Client: The target is a bacterial STAS domain-containing protein: MSHIERKDGVVTMKPGVDIVASQCVGLKKEFLEIINSGEKKISIDLSETEMIDSSGIGLLISIRNSLANNGGGEIELIHLSDDLRQLFKVMRLDNHFTIR

The starting nanobody, numbered sequentially like the target: QVQLQESGGGLVQAGGSLRLSCTASGRTSSIFIMGWFRQAPGKDREFVAAILWSLGNTDNAGSVKGRFTISRDNAKNTVYLQMNSLKPEDTAVYYCAAFESFSRGGLRSADYWGQGTQVTVSS

Backbone model:
């Protein structure tokens, strides 16, 4: 399931599942709880995520907007595979997220 | 399932133009990304261009930037690749691809592939 770590003012959230339509309601709830608790810096660890579909992209954008509306910074994505990293770059999604 | 049908390939002189078409049929509502890839003899299949189905964002590989343009016809479930200023290096089999999701397999993990159409650019 998801794993959450708080360190040095950053909340790192690892979904632990694919970010696809069937998972989005639960994931959205978890991220909104983080944001509503006042956290301003969120890092999403994709090391255990094999797939992201269009619903998943919409979720990530929604979370970024919610964080910004609560005075937070950018969303960071970490531990993407090289292939997934390239796909995000090709589709210019790296303009919406900090990808490490 | 989704079927992809390419057309428009052929022989063209360097500096010329071709327009490739790819029509999707079947259960196309699940398509997230469509794109074009190419494979020259003895080389790996490489990315050429892609379009986000619902948002319309496009991007091209650096080697074809400014020469190739991907576009979409909403009414026909069709994507196009307009290829201008063709070079002998563009000679390859061109494949249409469709993605229902991003995966860790990246550009190699398309859910559907067309059969390919040959483009040959003579010097």
């Amino acid at each position: 399931m998801s794993h959450i770590e708080r360190k040095d003012g950053v909340v790192t959230m690892k979904p632990g599942v694919d970010i696809v339509a069937s998972q989005c309601v639960g994931l959205k709830k978890e991220f909104l709880e983080i944001i509503n608790s006042g956290e301003k810096k969120i890092s999403i660890d994709l090391s255990e995520t094999e797939m992201i579909d269009s619903s998943g992209i919409g979720l990530l954008i929604s979370i970024r907007n919610s964080l910004a509306n609560n005075g937070g910074g950018e969303i960071e994505l970490i531990h993407l595979s090289d292939d997934l990293r390239q796909l995000f770059k090709v589709m210019r999604l790296d303009n919406h997220f900090t990808i490490r | 399932q989704v079927q992809l049908q390419e057309s428009g390939g052929g022989l063209v002189q360097a500096g010329g133009s071709l327009r490739l078409s790819c029509t999707a049929s079947g259960r196309t509502s699940s398509i997230f990304i469509m794109g074009w890839f190419r494979q020259a003899p003895g080389k790996d299949r490489e990315f050429v261009a892609a379009i986000l189905w619902s948002l319309g964002n496009t991007d091209n590989a650096g080697s074809v930037k400014g020469r190739f343009t991907i576009s979409r016809d909403n009414a026909k479930n069709t994507v196009y690749l307009q290829m201008n200023s063709l070079k002998p290096e563009d000679t390859a089999v061109y494949y249409c691809a469709a993605f229902e999701s991003f995966s860790r397999g990246g550009l190699r993990s398309a859910d559907y592939w067309g059969q390919g159409t040959q483009v040959t650019v003579s010097s």

Consultant: All structures and binding outcomes here are computed predictions, not measurements.

Client: What does Ile33Arg do, in the nanobody's CDR1?

Consultant: It makes a poorer predicted binder. Ile33 only grazes target Leu87, and the variant cannot be placed reliably. A long, charged side chain probably suits this nonpolar spot badly. The starting sequence remains the working design.

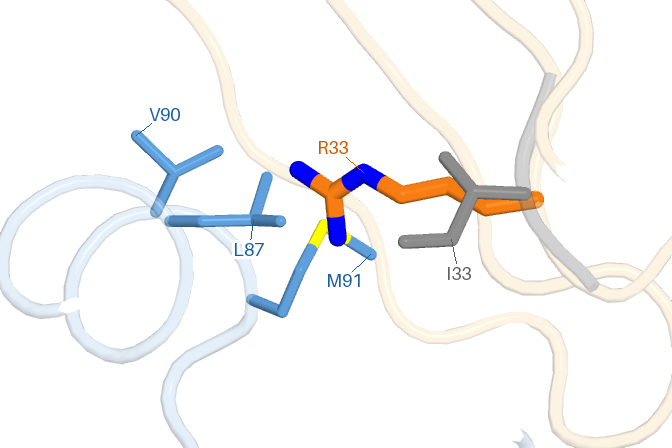
Ile33Arg overlaid on the earlier pose near target Leu87, Val90 and Met91, with the old side chain gray, the new orange and target residues blue. In every panel, a dashed line is a polar contact in that particular model; the text counts only contacts that most of the models share.

Client: And Ser101Asn, in CDR3?

Consultant: Predicted affinity is about the same. Ser101 rests against target Met51 and Asp53. Asparagine is also polar and may be tolerated, though its contacts are uncertain. Serine stays.

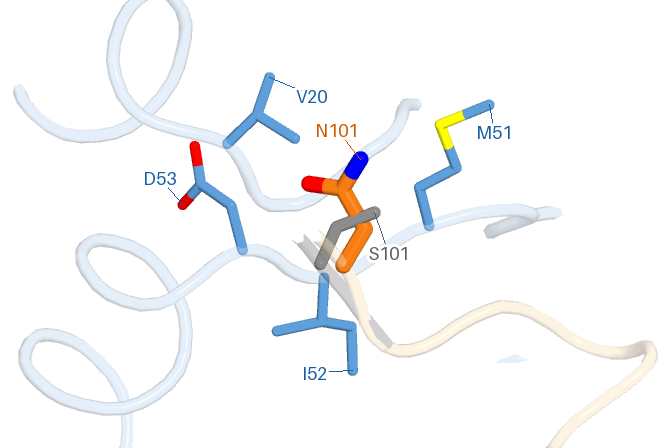
Ser101Asn beside target Met51, Ile52 and Asp53.

Client: How about Arg104Phe, in the same loop?

Consultant: It scores below the working design. Arg104 lightly contacts target Glu50 and Asp83, both acidic. The variant has no dependable pose, but removing a positive charge near them is a plausible cost.

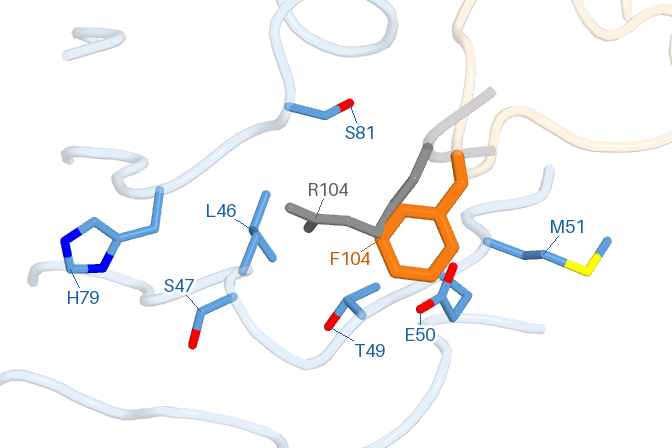
Arg104Phe overlaid on the earlier pose near target Thr49, Glu50 and Met51.

Client: What happens with Phe102Tyr, also in CDR3?

Consultant: Predicted affinity is higher, and this becomes the working design. Tyrosine keeps phenylalanine's backbone hydrogen bond with target Ile52 and its contacts with Leu84 and Leu87, while adding Asp83. A ring tipped with a hydroxyl may suit this boundary between greasy and charged surface. Elsewhere, binder Phe32 gains contact with target Ile52, and binder Asn57 with target Met91.

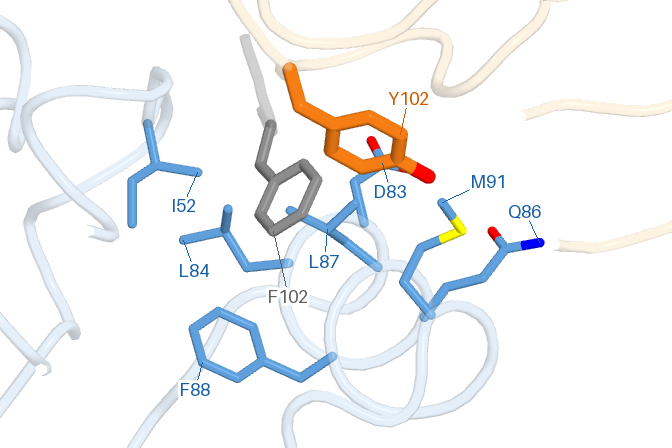
Phe102Tyr among target Ile52, Asp83, Leu84 and Leu87.

Client: Suppose a round pairs Phe32Met in CDR1 with Glu100Asn in CDR3?

Consultant: The pair is less likely to bind, by the model. Phe32 lies against target Ile52, Asp53, Ser54, Ile57 and Leu87, while Glu100 just brushes Asp53. Losing the ring could matter, but the new pose is uncertain and neither substitution can be singled out.

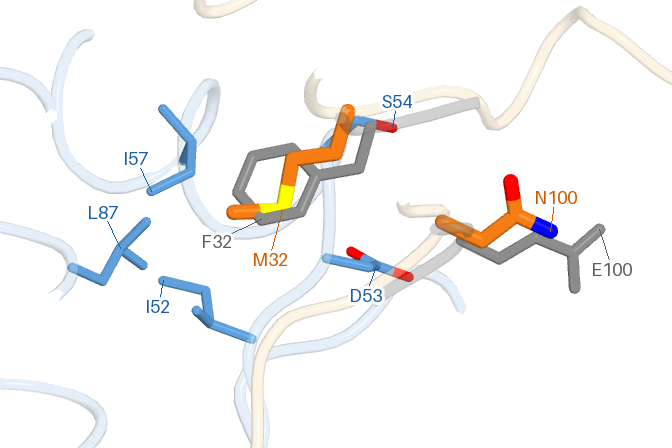
Phe32Met and Glu100Asn near target Ile52, Asp53, Ser54, Ile57 and Leu87.

Client: What about Phe32Gln alone?

Consultant: The predicted effect is strongly negative. No trustworthy pose emerges, but a polar amide is presumably a poor replacement for a ring covering the target's isoleucines and leucine.

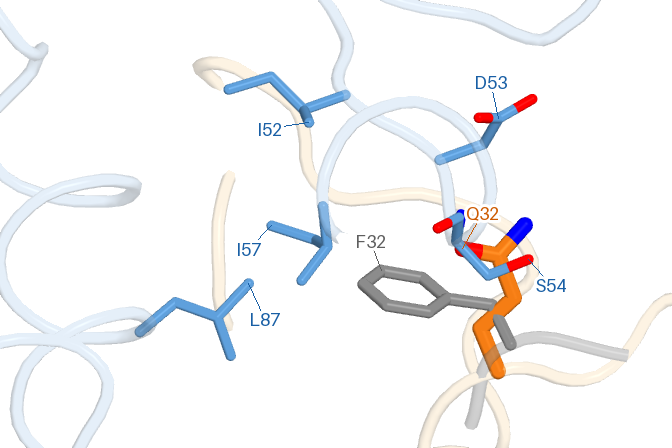
Phe32Gln beside target Ile52, Ile57 and Leu87.

Client: And Phe32Leu?

Consultant: It scores below the working design, though less severely than glutamine. Its contacts are unresolved. Leucine keeps the nonpolar character but may lack the broad, flat face needed to span that patch.

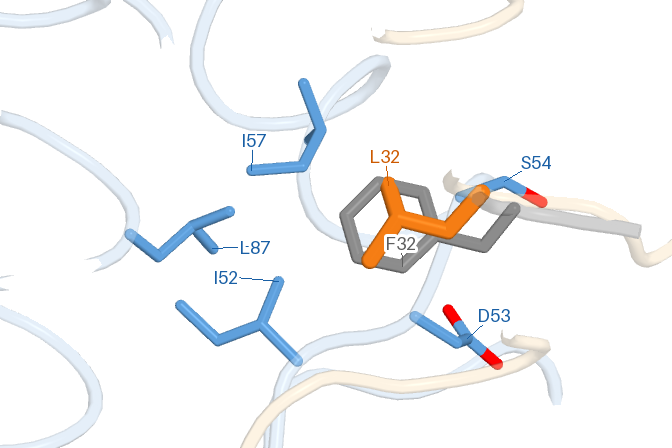
Phe32Leu facing target Ile52, Ser54, Ile57 and Leu87.

Client: Next door, what does Ile33Thr do?

Consultant: Predicted affinity is much lower, and the placement is unreliable. Isoleucine's faint contact with target Leu87 hardly explains that. Since arginine also fares poorly, a nonpolar residue here may help support the binder's loops.

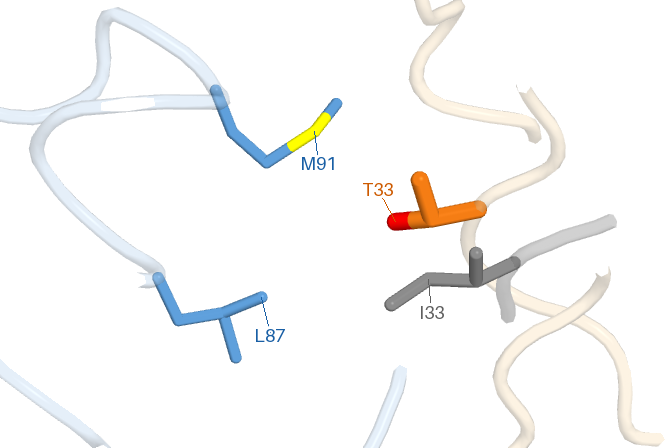
Ile33Thr near target Leu87 and Met91.

Client: How do Asn57Gln in CDR2 and Ser103Arg in CDR3 fare together?

Consultant: They give a poorer predicted binder. Asn57 touches target Met91 and hydrogen-bonds to its backbone, while Ser103 sits against target Met51. Longer side chains could disturb either site, but the variant's pose is doubtful and the two effects cannot be separated.

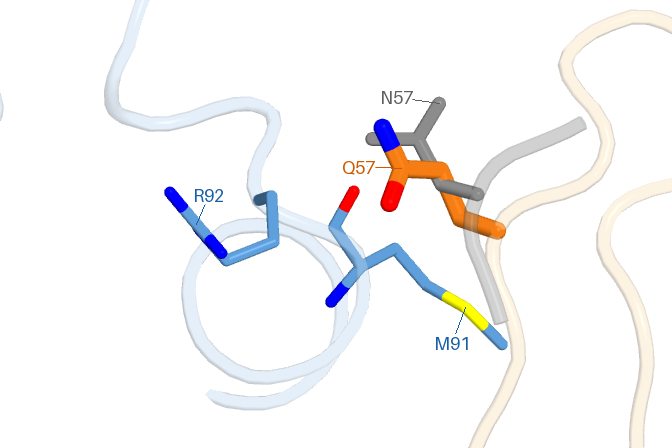
Asn57Gln beside target Met91 and Arg92.

Client: What does Phe32Ser give?

Consultant: A design far less likely to bind, by the model. Its contacts cannot be read reliably, but small, polar serine would probably leave much of the target patch around Ile57 uncovered.

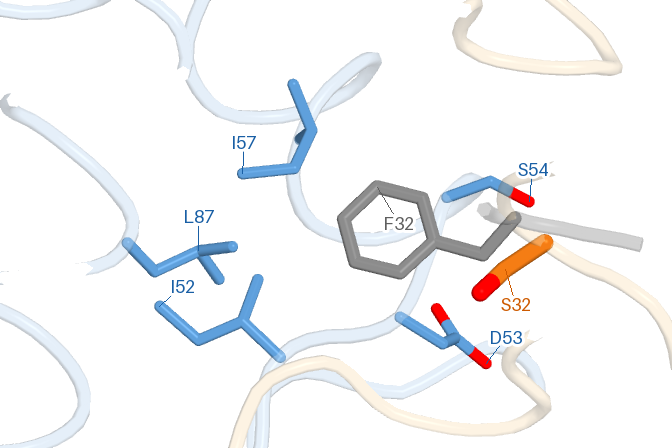
Phe32Ser near target Ile52, Ser54, Ile57 and Leu87.

Client: And Phe32Leu combined with Leu55Val in CDR2?

Consultant: That scores far below the working design, with no clear pose. Leu55 skims target Ile57, Ile61 and Leu93. The drop exceeds that of Phe32Leu alone, suggesting that valine adds a cost, perhaps by falling short of those nonpolar residues.

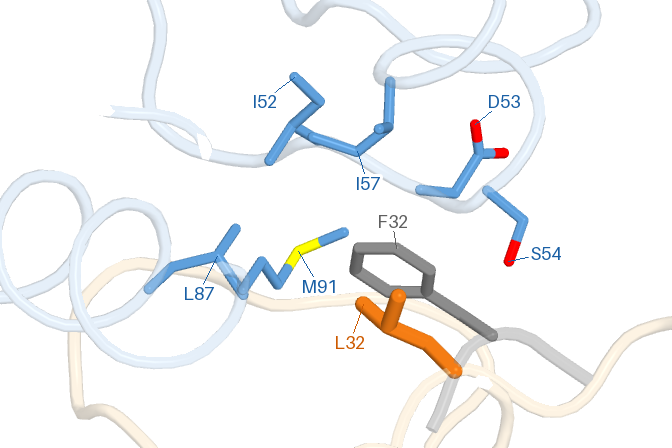
Phe32Leu, from the pair with Leu55Val, near target Ile57, Leu87 and Met91.

Client: What about Ala50Pro, in CDR2?

Consultant: The predicted effect is negative. Ala50 has only marginal contact with target Met91, and the variant's position is uncertain. Proline may distort the binder's backbone here. The working design still carries just Phe102Tyr.

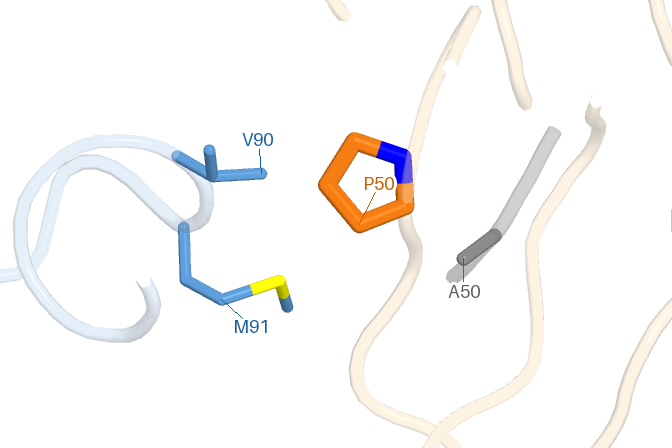
Ala50Pro near target Val90 and Met91.

Client: How does a round with Ser30Asn in CDR1 and Leu107Tyr in CDR3 turn out?

Consultant: It yields a much better predicted binder, and both substitutions join the working design. Position 30 makes no consistent target contact before or after. Leu107 makes none either, whereas Tyr107 just reaches target Val90 and Met91, and binder Asp59 gains contact with Met91. The ring may help cover that nonpolar surface, but such small changes do not fully explain the gain, and neither substitution is tested alone.

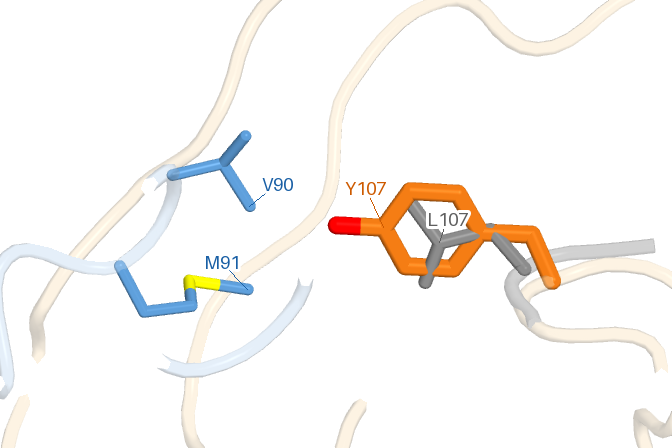
Leu107Tyr near target Val90 and Met91.

Client: What does Ser101Gly do?

Consultant: It scores about level with the working design, so serine stays. Serine's contact with target Met51 gives way to light touches on Met51, Ile52 and Asp53. With asparagine also neutral, this side chain seems to contribute little.

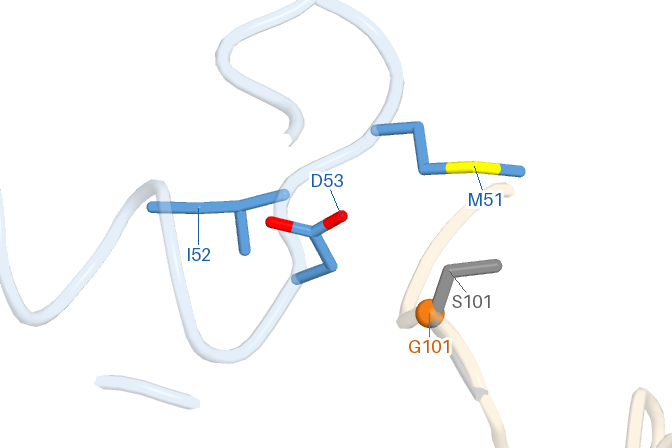
Ser101Gly beside target Met51, Ile52 and Asp53.

Client: And Gly105Ala, further along CDR3?

Consultant: Predicted affinity is far lower. The backbone of Gly105 hydrogen-bonds to target Asp83, while alanine retains only a glancing contact. The loop may need a shape that glycine adopts easily and a methyl group hinders.

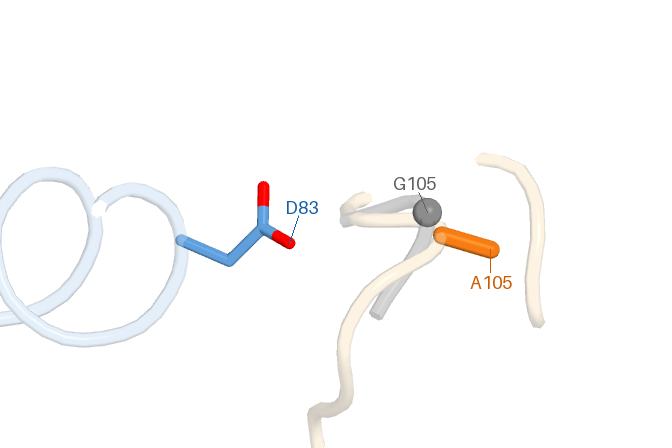
Gly105Ala beside target Asp83.

Client: What about Leu52Phe, in CDR2?

Consultant: It is less likely to bind, by the model. Leucine nestles against target Met91 and Leu93, whereas phenylalanine meets Leu87, Val90 and Met91. Binder Phe32 trades target Ile52 for Met91, the hydrogen bond from binder Asn57 moves from the Met91 backbone to Val90's, and binder Thr58 loses its backbone hydrogen bond to target Arg92. The larger ring seems to shift its neighbors unfavorably, so leucine stays.

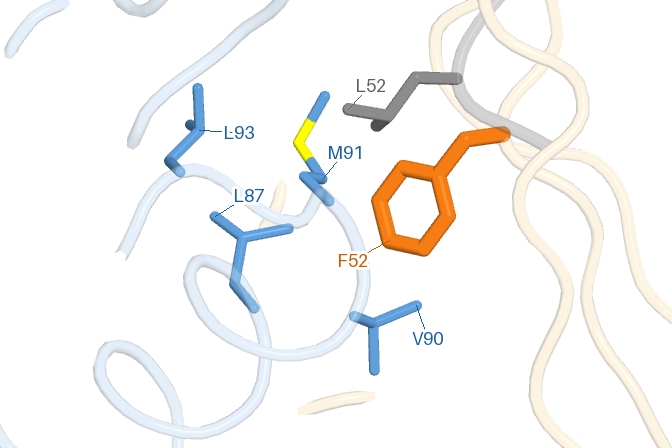
Leu52Phe among target Leu87, Val90, Met91 and Leu93.

Client: And Ser103Gly, in CDR3?

Consultant: The predicted effect is positive, and it is carried forward. Serine leans on target Met51, while glycine lightly touches Glu50, Met51, Asp83 and Leu84. Binder Thr58 loses its bond to target Arg92, and binder Asp59 its contact with target Met91, so contacts alone do not explain the gain. Glycine may let the loop settle more comfortably.

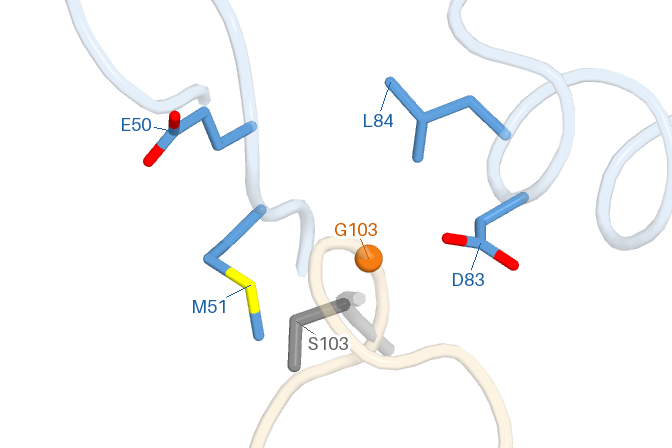
Ser103Gly among target Glu50, Met51, Asp83 and Leu84.

Client: Which design is best overall?

Consultant: The one carrying Ser30Asn, Phe102Tyr, Ser103Gly and Leu107Tyr, which scores far above the start and has a confidently modelled interface: QVQLQESGGGLVQAGGSLRLSCTASGRTSNIFIMGWFRQAPGKDREFVAAILWSLGNTDNAGSVKGRFTISRDNAKNTVYLQMNSLKPEDTAVYYCAAFESYGRGGYRSADYWGQGTQVTVSS

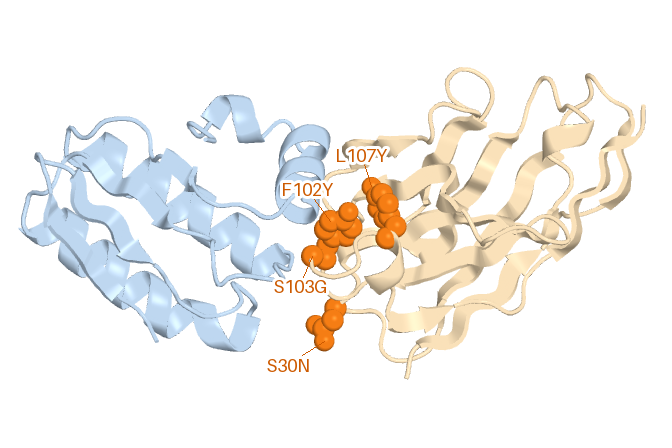
The final complex, with the target pale blue, the binder pale orange and side chains that differ from the start as orange spheres.

Client: What does this target want from a binder?

Consultant: The predictions favor two aromatic anchors. Binder Phe32 covers target Asp53, Ser54, Ile57 and Leu87. Binder Tyr102 lies against target Asp83 and Leu87 and pairs its backbone with Ile52. Around target Val90 and Met91, they favor binder Leu52 for nonpolar contact and Asn57 for hydrogen bonds to the target's backbone, with Asp59 bonding to target Gln86.

The target's acidic residues appear to suit a glycine-rich CDR3 with a positive charge. In the final model, binder Arg104 forms a salt bridge and a backbone hydrogen bond with target Glu50, and the backbone of binder Gly106 bonds to target Asp83. Glycine is favored at binder positions 103 and 105, as is the pairing of Asn30 with Tyr107, while 101 tolerates serine, asparagine or glycine.

The predictions favor keeping Ile33 and probably Leu55, and avoiding smaller or polar residues at binder position 32, proline at 50, phenylalanine at 52 or 104, and even alanine at 105.